# Stepwise substitutions in a minibinder against a DinB family protein

The target was a DinB family protein from an Armatimonadota bacterium.

Target sequence: MTLPLPACLYLVNSLDNTPAALTALLSPLPTNDPIWDTSPDPDRFPLREIVAHLADWEDVWRERLERTLIEDNPLIPRPDINQRAEKQGYADADPQESLAHFQERRVRLTTWLRSLPTDAWSRPARFDRMGDLTMDGLVALALAHDSYHVRQISEWLAAD

Starting minibinder: QLSAEEVREILQQWLEDVAQAARYLLESDDDGNELFRRFFREMLEAFRAIFKRYFDEEEAREIMKRFFAKMDDEDIDRFYEEVFEDR

Computed backbone of the complex, before any changes:
Amino acid sequence: MTLPLPACLYLVNSLDNTPAALTALLSPLPTNDPIWDTSPDPDRFPLREIVAHLADWEDVWRERLERTLIEDNPLIPRPDINQRAEKQGYADADPQESLAHFQERRVRLTTWLRSLPTDAWSRPARFDRMGDLTMDGLVALALAHDSYHVRQISEWLAAD
Amino acid sequence: QLSAEEVREILQQWLEDVAQAARYLLESDDDGNELFRRFFREMLEAFRAIFKRYFDEEEAREIMKRFFAKMDDEDIDRFYEEVFEDR
Repeated sequence: MTLPLPACLYLVNSLDNTPAALTALLSPLPTNDPIWDTSPDPDRFPLREIVAHLADWEDVWRERLERTLIEDNPLIPRPDINQRAEKQGYADADPQESLAHFQERRVRLTTWLRSLPTDAWSRPARFDRMGDLTMDGLVALALAHDSYHVRQISEWLAAD
Repeated sequence: QLSAEEVREILQQWLEDVAQAARYLLESDDDGNELFRRFFREMLEAFRAIFKRYFDEEEAREIMKRFFAKMDDEDIDRFYEEVFEDR
């Protein structure tokens, strides 16, 4: 069921605060710290690539939301994260540039979300492996995705 | 550069925002939606990771009480154990 508009706008406000949380976690790291390129699990991204991934996924989230707004109950596929990581060069990204891109793209995303009419928030889409959602649910998933990676970053920092 | 206190303040604000989003989802979820379960799980894991690294137990408990003031004390204690259960 669809959230009331004040709750939807609160989700948008919450998305606005993720860049500050990432800055708080990562700003103590020296630019050349080797922790940027180590991971406690060889099958998981190191910090450098996590931040690049967050910046890259802003484009993925924006496309998902735009399709949901424009198309009639679209089937939205899951991108191949490993293919995108290679194509976008996560391993070579500058973490400070990635964080700045994330912040800039997040501001544009939330500005756009605030401009949407009330009935946009109930528009449906079908998401590969996630089932049927509405726009408000997809925005909540974007915030859950933020939470997952904030947790991941916190765990990587603690593993040092 | 950010001081340790400034880092804690920023993280606490983000945790408050995420908890409030979770409360809105809970209050609006008539169906026990899978989205809410996923969101709540991710929120708990993020709280756990941040609390273990940046806050002591007393601070974490006080923050949890503010976030979930509508829960009774038994529910808060169970939720707290879930957040700080190291196993």

All structures and all effects of sequence changes were computed rather than measured.

Step 1. Introducing I10L, L11V and E16T decreased the binder's predicted affinity. In its first helix, Ile10 had packed against target Ala20 and Ala24, and Leu11 against Ala21, Ala24 and Leu25, while Glu16 had no steady partner. The variant could not be placed reliably, perhaps because reshaped side chains fitted this shallow, nonpolar patch poorly.

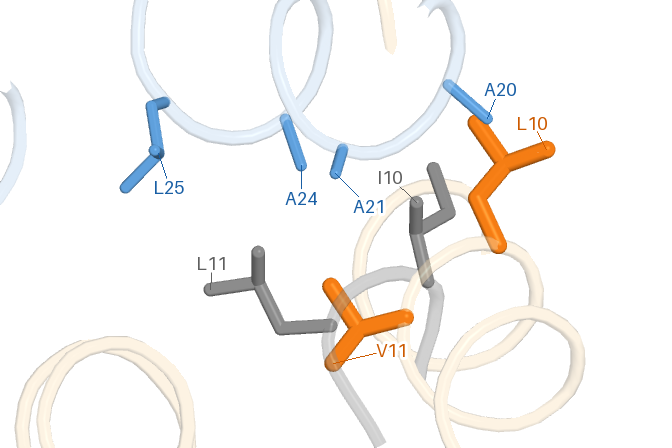
I10L and L11V by target Ala20, Ala21, Ala24 and Leu25, with old side chains gray, new ones orange and target residues blue. In every panel, a dashed line is a polar contact in that particular model; a bond that most other predictions lack is treated as absent in the text.

Step 2. W14S, E45Q and Y54V appeared to impair modelled binding, leaving no dependable pose. Binder Trp14 had spanned target Asn17, Thr18, Ala21, Ser147 and Val150 and hydrogen-bonded to Thr18, a reach impossible for serine. In the binder's second helix, Glu45 had rested on target Arg151 and Tyr54 on target Leu25.

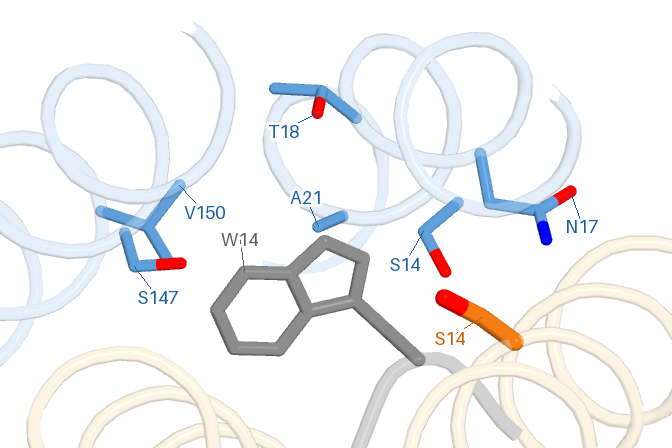
W14S among target Asn17, Thr18, Ala21, Ser147 and Val150.

Step 3. With W14T and A49E, predicted binding deteriorated, and the starting sequence remained the working design. Threonine, like serine, lacks the broad ring of Trp14, while glutamate replaced a small side chain lying against target Arg151. Without a trustworthy pose, the two effects could not be separated.

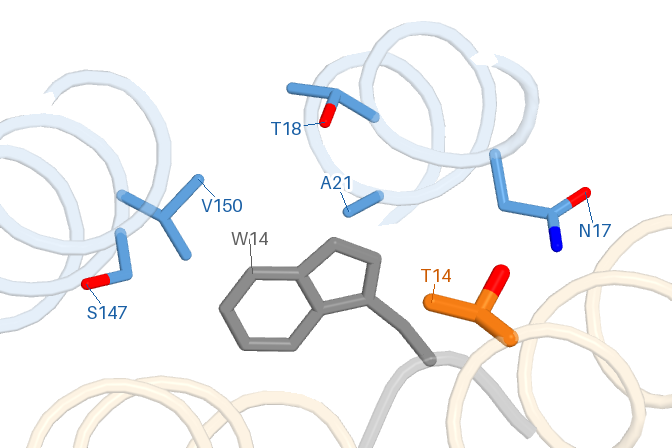
W14T near target Thr18, Ala21 and Val150.

Step 4. According to the model, Q1M and Y54K likely diminished binding, and no reliable complex emerged. Binder Gln1 had only grazed target Ser27, so the likelier cause was trading the Tyr54 ring for a charged chain beside the target's nonpolar Leu25.

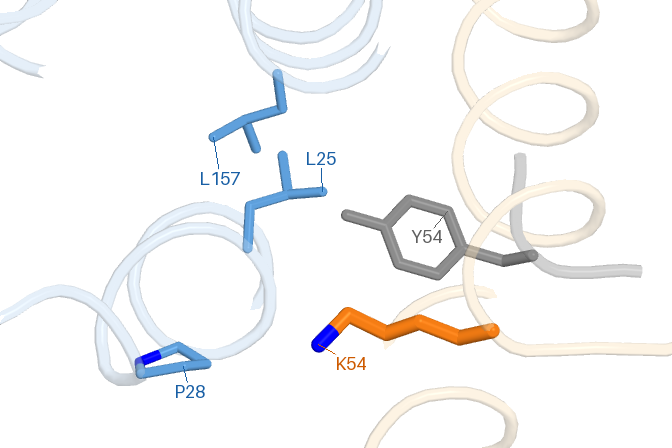
Y54K near target Leu25, Pro28 and Leu157.

Step 5. The V18S and Y54D variant was dropped as a weaker predicted binder with an uncertain pose. Binder Val18 had just brushed target Ser147. Both substitutions removed nonpolar surface, and aspartate would be a poor partner for target Leu25.

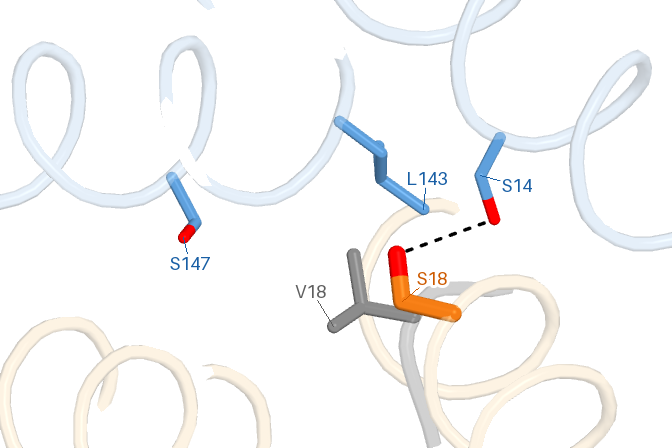
V18S near target Ser14, Leu143 and Ser147.

Step 6. I10V, L25Q and L35E likely made the binder looser, with no convincing placement predicted. Valine shortened the side chain facing target Ala20 and Ala24. Binder Leu25 had packed on target Leu3 and Ala140, and Leu35 on Gly137 and Leu141, so polar replacements probably suited neither site.

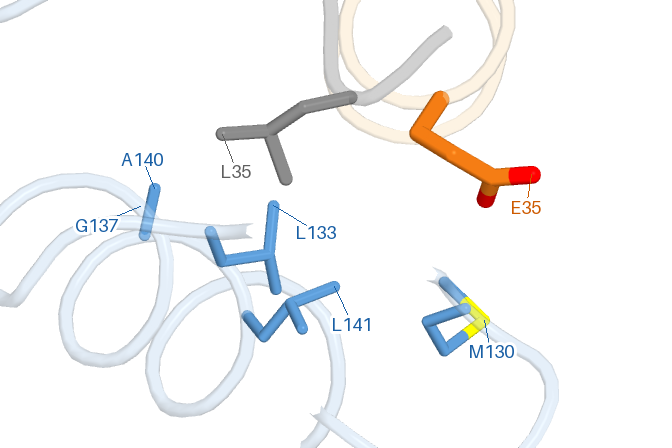
L35E near target Gly137, Ala140 and Leu141.

Step 7. Introducing D17Q, Y24R and L25P lowered predicted affinity and left the pose unresolved. Binder Asp17 had hydrogen-bonded to target Ser14 and Asn17, and Tyr24 had covered target Ala7 and Tyr10. Besides disturbing these sites, the variant placed proline at position 25, where it could have distorted the first helix.

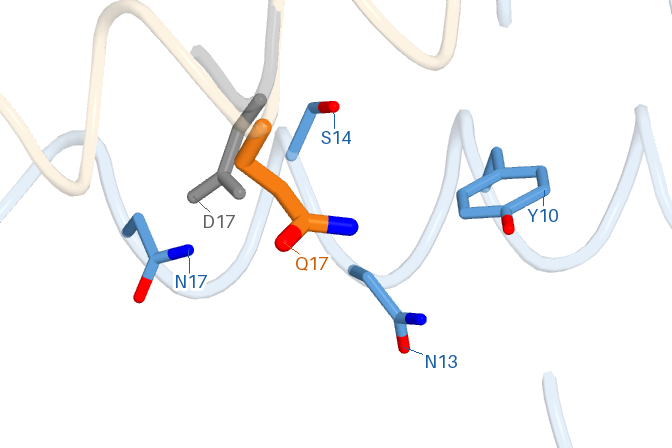
D17Q beside target Ser14 and Asn17.

Step 8. V7R, L35I and E45Q appeared to improve modelled binding, and this variant became the working design. Binder Arg7 kept valine's contact with target Ala24 and reached Pro28, although binder Leu2 lost Ala24. Ile35 added target Leu133 to Gly137 and Leu141. Gln45 hydrogen-bonded to target Arg151 and removed a negative charge near target Glu155. Any of these might have helped.

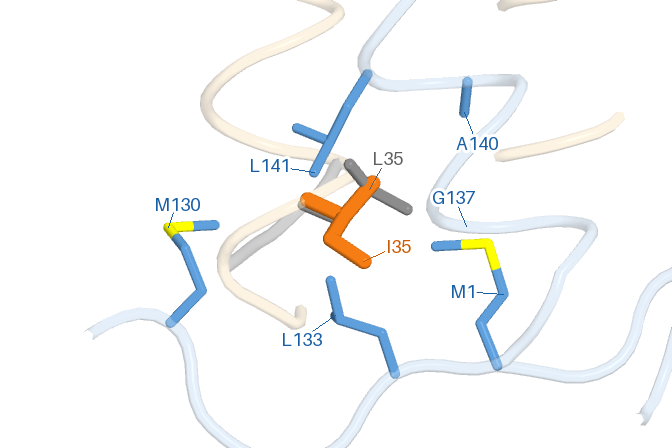
L35I among target Leu133, Gly137 and Leu141.

Step 9. With Y24L and L25Q, predicted binding fell below that of the working design. Binder Leu24 still met target Ala7 and Tyr10, and Ile35 gained Met130. However, Gln25 gave up leucine's packing on target Met1 and Leu3 and only skimmed Ala140, suggesting again that this position favored a hydrophobic side chain.

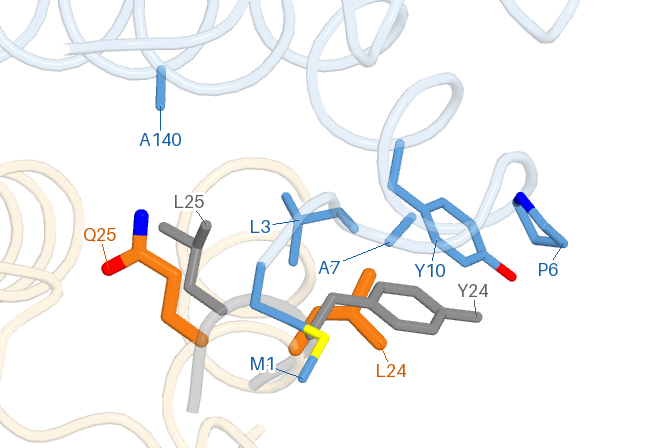
Y24L and L25Q near target Met1, Leu3, Ala7 and Tyr10.

Step 10. By the model's account, D17S and I50V likely enhanced binding greatly, and both were carried forward. Binder Ser17 kept aspartate's hydrogen bonds to target Ser14 and Asn17, while Val50 eased away from target Val150. Binder Trp14 regained packing on target Thr18, and binder Ala21 on target Leu11. Smaller side chains may have let the helices settle, though the contacts hardly explained so large a gain.

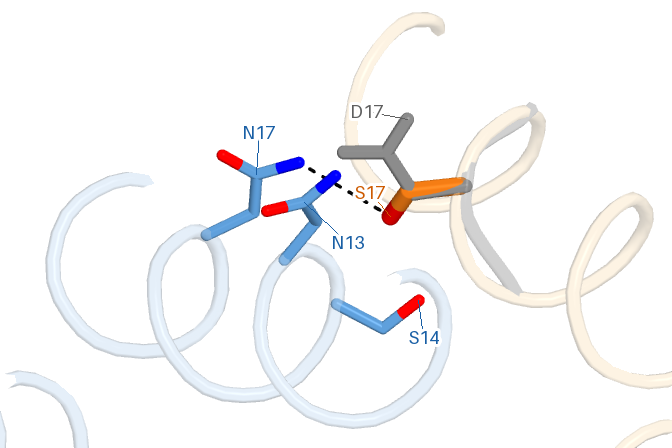
D17S beside target Asn13, Ser14 and Asn17.

Step 11. The I10W, Q20E and D30M variant brought no clear predicted gain or loss and was set aside. Binder Trp10 kept target Ala20 but exchanged Ala24 for Thr23, and Glu20 lay on target Tyr10 as glutamine had. The loop residue Met30 found a new partner in target Met1, without evident net benefit.

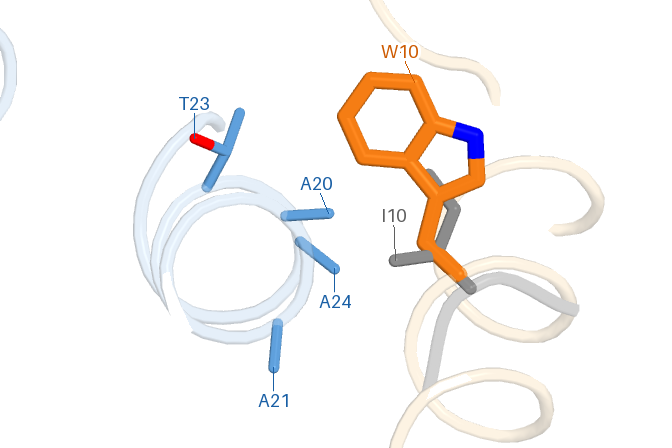
I10W near target Ala20, Thr23 and Ala24.

Step 12. Q20E, L25I and R38F likely made the binder tighter in the prediction, giving a new working design. Binder Arg38 had scarcely met target Met130 and Leu141, whereas Phe38 packed on both and on Ala144, a plausible advantage on this hydrophobic patch. Glu20 stayed on target Tyr10, and Ile25 kept Leu3 but lost Met1. Binder Tyr24 and Ser28 also gained target Pro6 and Pro4, respectively.

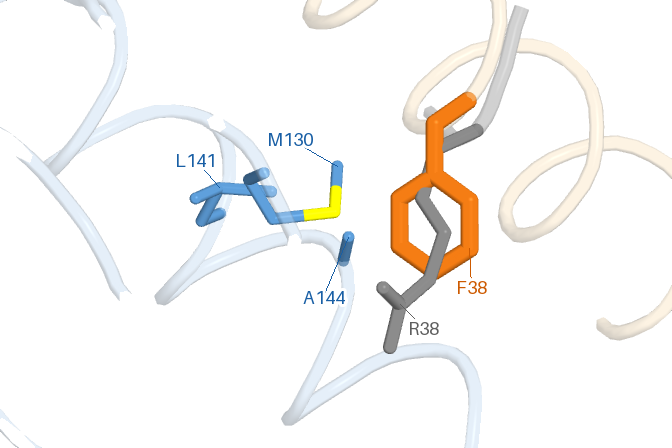
R38F against target Met130, Leu141 and Ala144.

Step 13. Introducing R7I and R53W sharply decreased predicted affinity, and no credible pose remained. Binder Arg7 had packed on target Ala24 and Pro28 and hydrogen-bonded to the Ala24 backbone, which isoleucine's side chain cannot do. Arg53 had lain along target Leu157, where a rigid, bulky ring may have fitted badly.

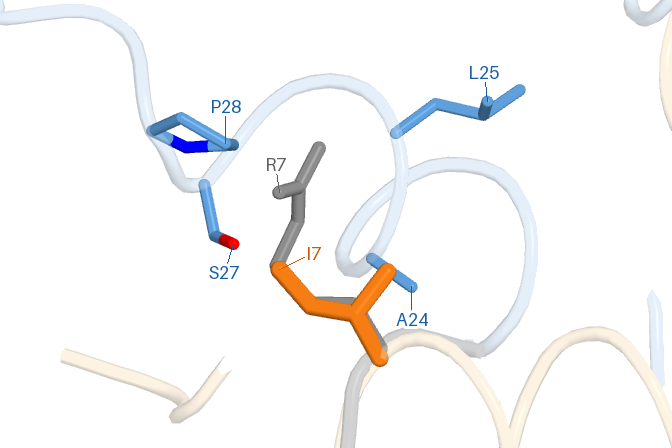
R7I near target Ala24 and Pro28.

Step 14. I10A, E20I and Y24F appeared to have little effect on modelled binding and were not kept. Binder Ala10 retained only target Ala20, and Ile20 still touched target Tyr10. Phe24 held target Ala7 and Tyr10 but lost Pro6, while binder Ser28 left Pro4. The tyrosine hydroxyl therefore seemed dispensable.

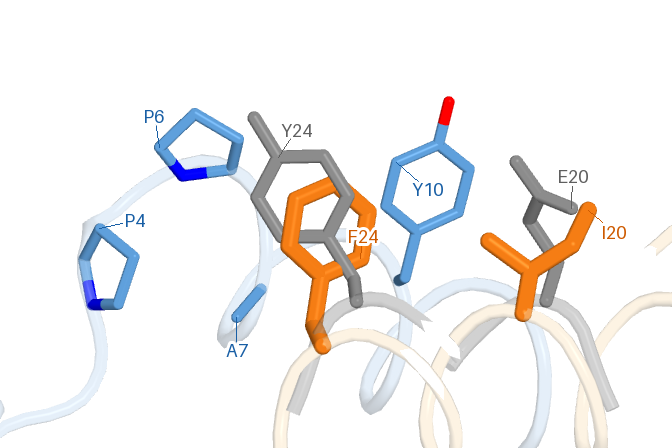
Y24F and E20I near target Pro6, Ala7 and Tyr10.

Step 15. With W14F and A21V, predicted binding deteriorated greatly. Binder Phe14 preserved much of tryptophan's packing but lost target Ser147 and the hydrogen bond to Thr18. Val21 added target Leu143 to Tyr10 and Leu11, yet its bulk may have lifted the helix, since binder Val18, Tyr24 and Ser28 all lost contacts. A new salt bridge from binder Glu42 to target Arg151 did not compensate.

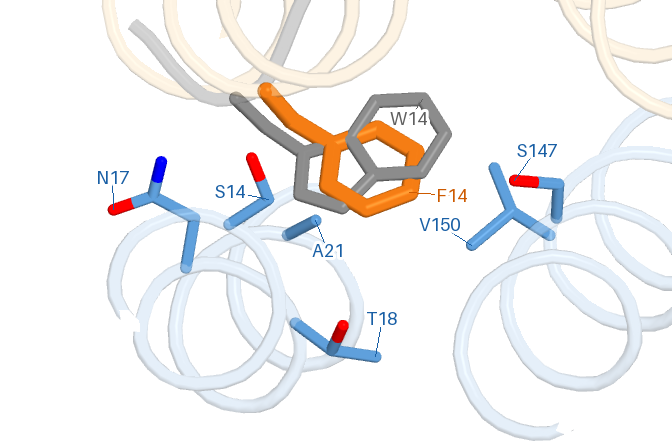
W14F among target Asn17, Thr18, Ala21, Ser147 and Val150.

Step 16. According to the model, I10V, I25V and F38L likely left binding about the same, so the working design stood. Binder Val10 kept target Ala20 and Ala24, while Leu38 made only glancing contact with Met130 and Leu141. Binder Val25 and Phe39 both gained target Leu11, possibly offsetting that loss and reduced packing by Trp14 and Tyr24.

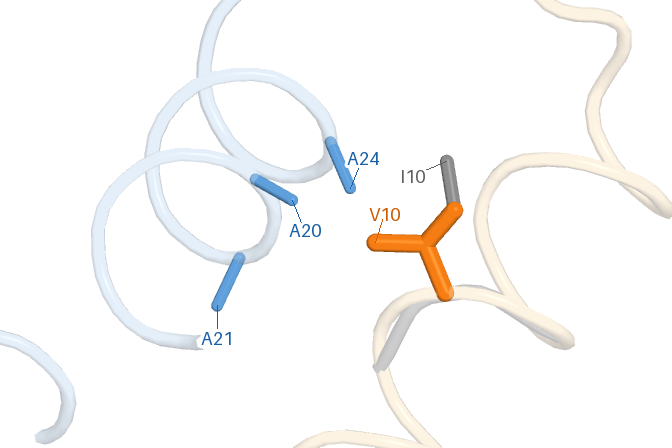
I10V beside target Ala20, Ala21 and Ala24.

Step 17. The S28R and F39I variant was dropped for weaker predicted binding. Binder Arg28 exchanged target Pro4 for Met1 and Leu3, hydrogen-bonded to Met1 and Thr134, and formed a salt bridge with Asp136. Ile39 kept target Ala144 but traded Leu143 for Ala140 and Leu141. Meanwhile, binder Trp14 lost target Thr18 and Val18 lost its backbone bond to Ser14, suggesting that peripheral gains came at the center's expense.

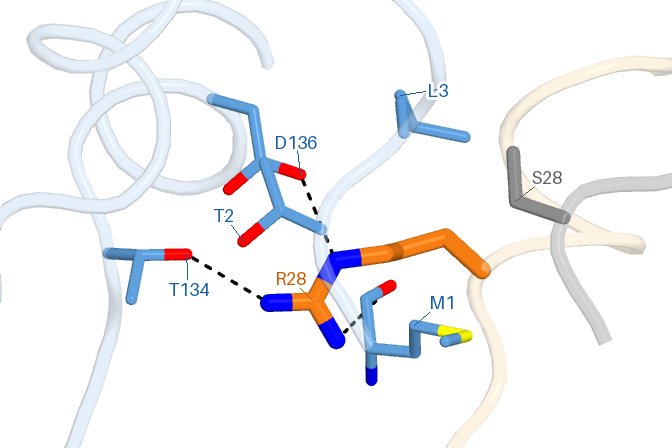
S28R near target Met1, Thr134 and Asp136, with the old binder laid onto the new pose.

Step 18. I25V, R53P and Y54N likely made the binder far looser, and its predicted pose shifted. Binder Val25 touched target Met1 and Leu3, but Pro53 and Asn54 lost their predecessors' holds on target Leu157 and Leu25. Proline may also have disrupted the second helix. Because I25V had been tolerated in step 16, the other substitutions were the likelier causes.

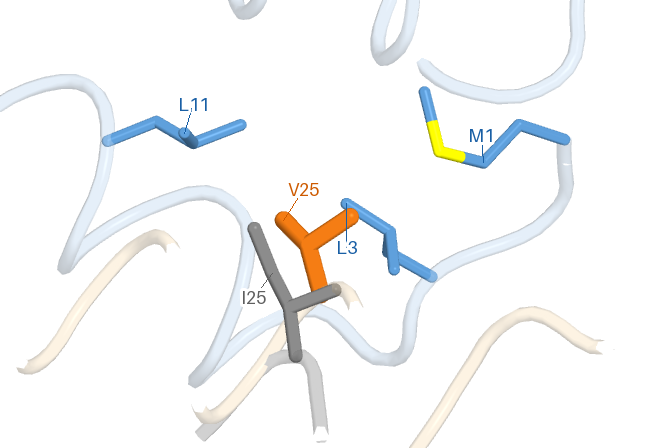
I25V near target Met1, Leu3 and Leu11.

The best design came from step 12 and carried V7R, D17S, Q20E, L25I, L35I, R38F, E45Q and I50V. It had a confidently modelled interface and was predicted to bind far better than the starting design.

Final sequence: QLSAEERREILQQWLESVAEAARYILESDDDGNEIFRFFFREMLQAFRAVFKRYFDEEEAREIMKRFFAKMDDEDIDRFYEEVFEDR

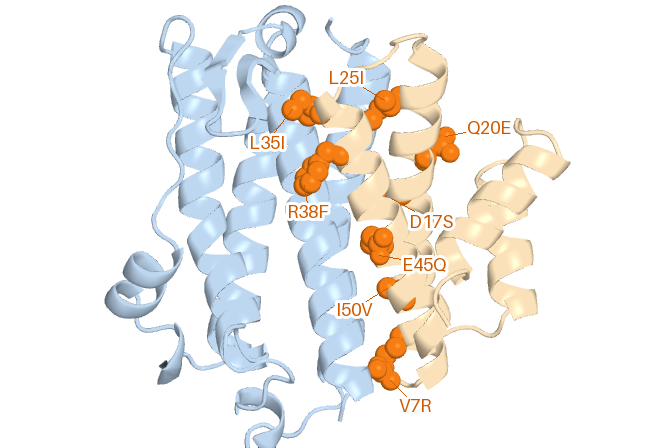
The final complex, with the target pale blue, the binder pale orange and side chains that differ from the start as orange spheres.

The predictions favored a largely hydrophobic two-helix face centered on binder Trp14, which spanned two target helices and hydrogen-bonded to target Thr18. Nearby, they favored small residues: Ser17 against target Ser14 and Asn17, and Ala21 against Tyr10 and Leu11. An aromatic ring suited binder position 24 and an aliphatic side chain position 25, while Ile35, Phe38 and Phe39 covered the target's patch from Met130 to Ala144. Binder Arg7, Arg53 and Tyr54 held the edge at target Ala24, Leu157 and Leu25, and neutral Gln45 suited the neighborhood of Arg151 and Glu155. Binder positions 10 and 20 were more permissive.

Since substitutions always came in groups, these preferences remained inferences. The predictions argued against replacing Trp14, Arg53 or Tyr54, putting polar residues at positions 25 or 35, placing proline in either helix, and adding peripheral contacts that disturb the central packing.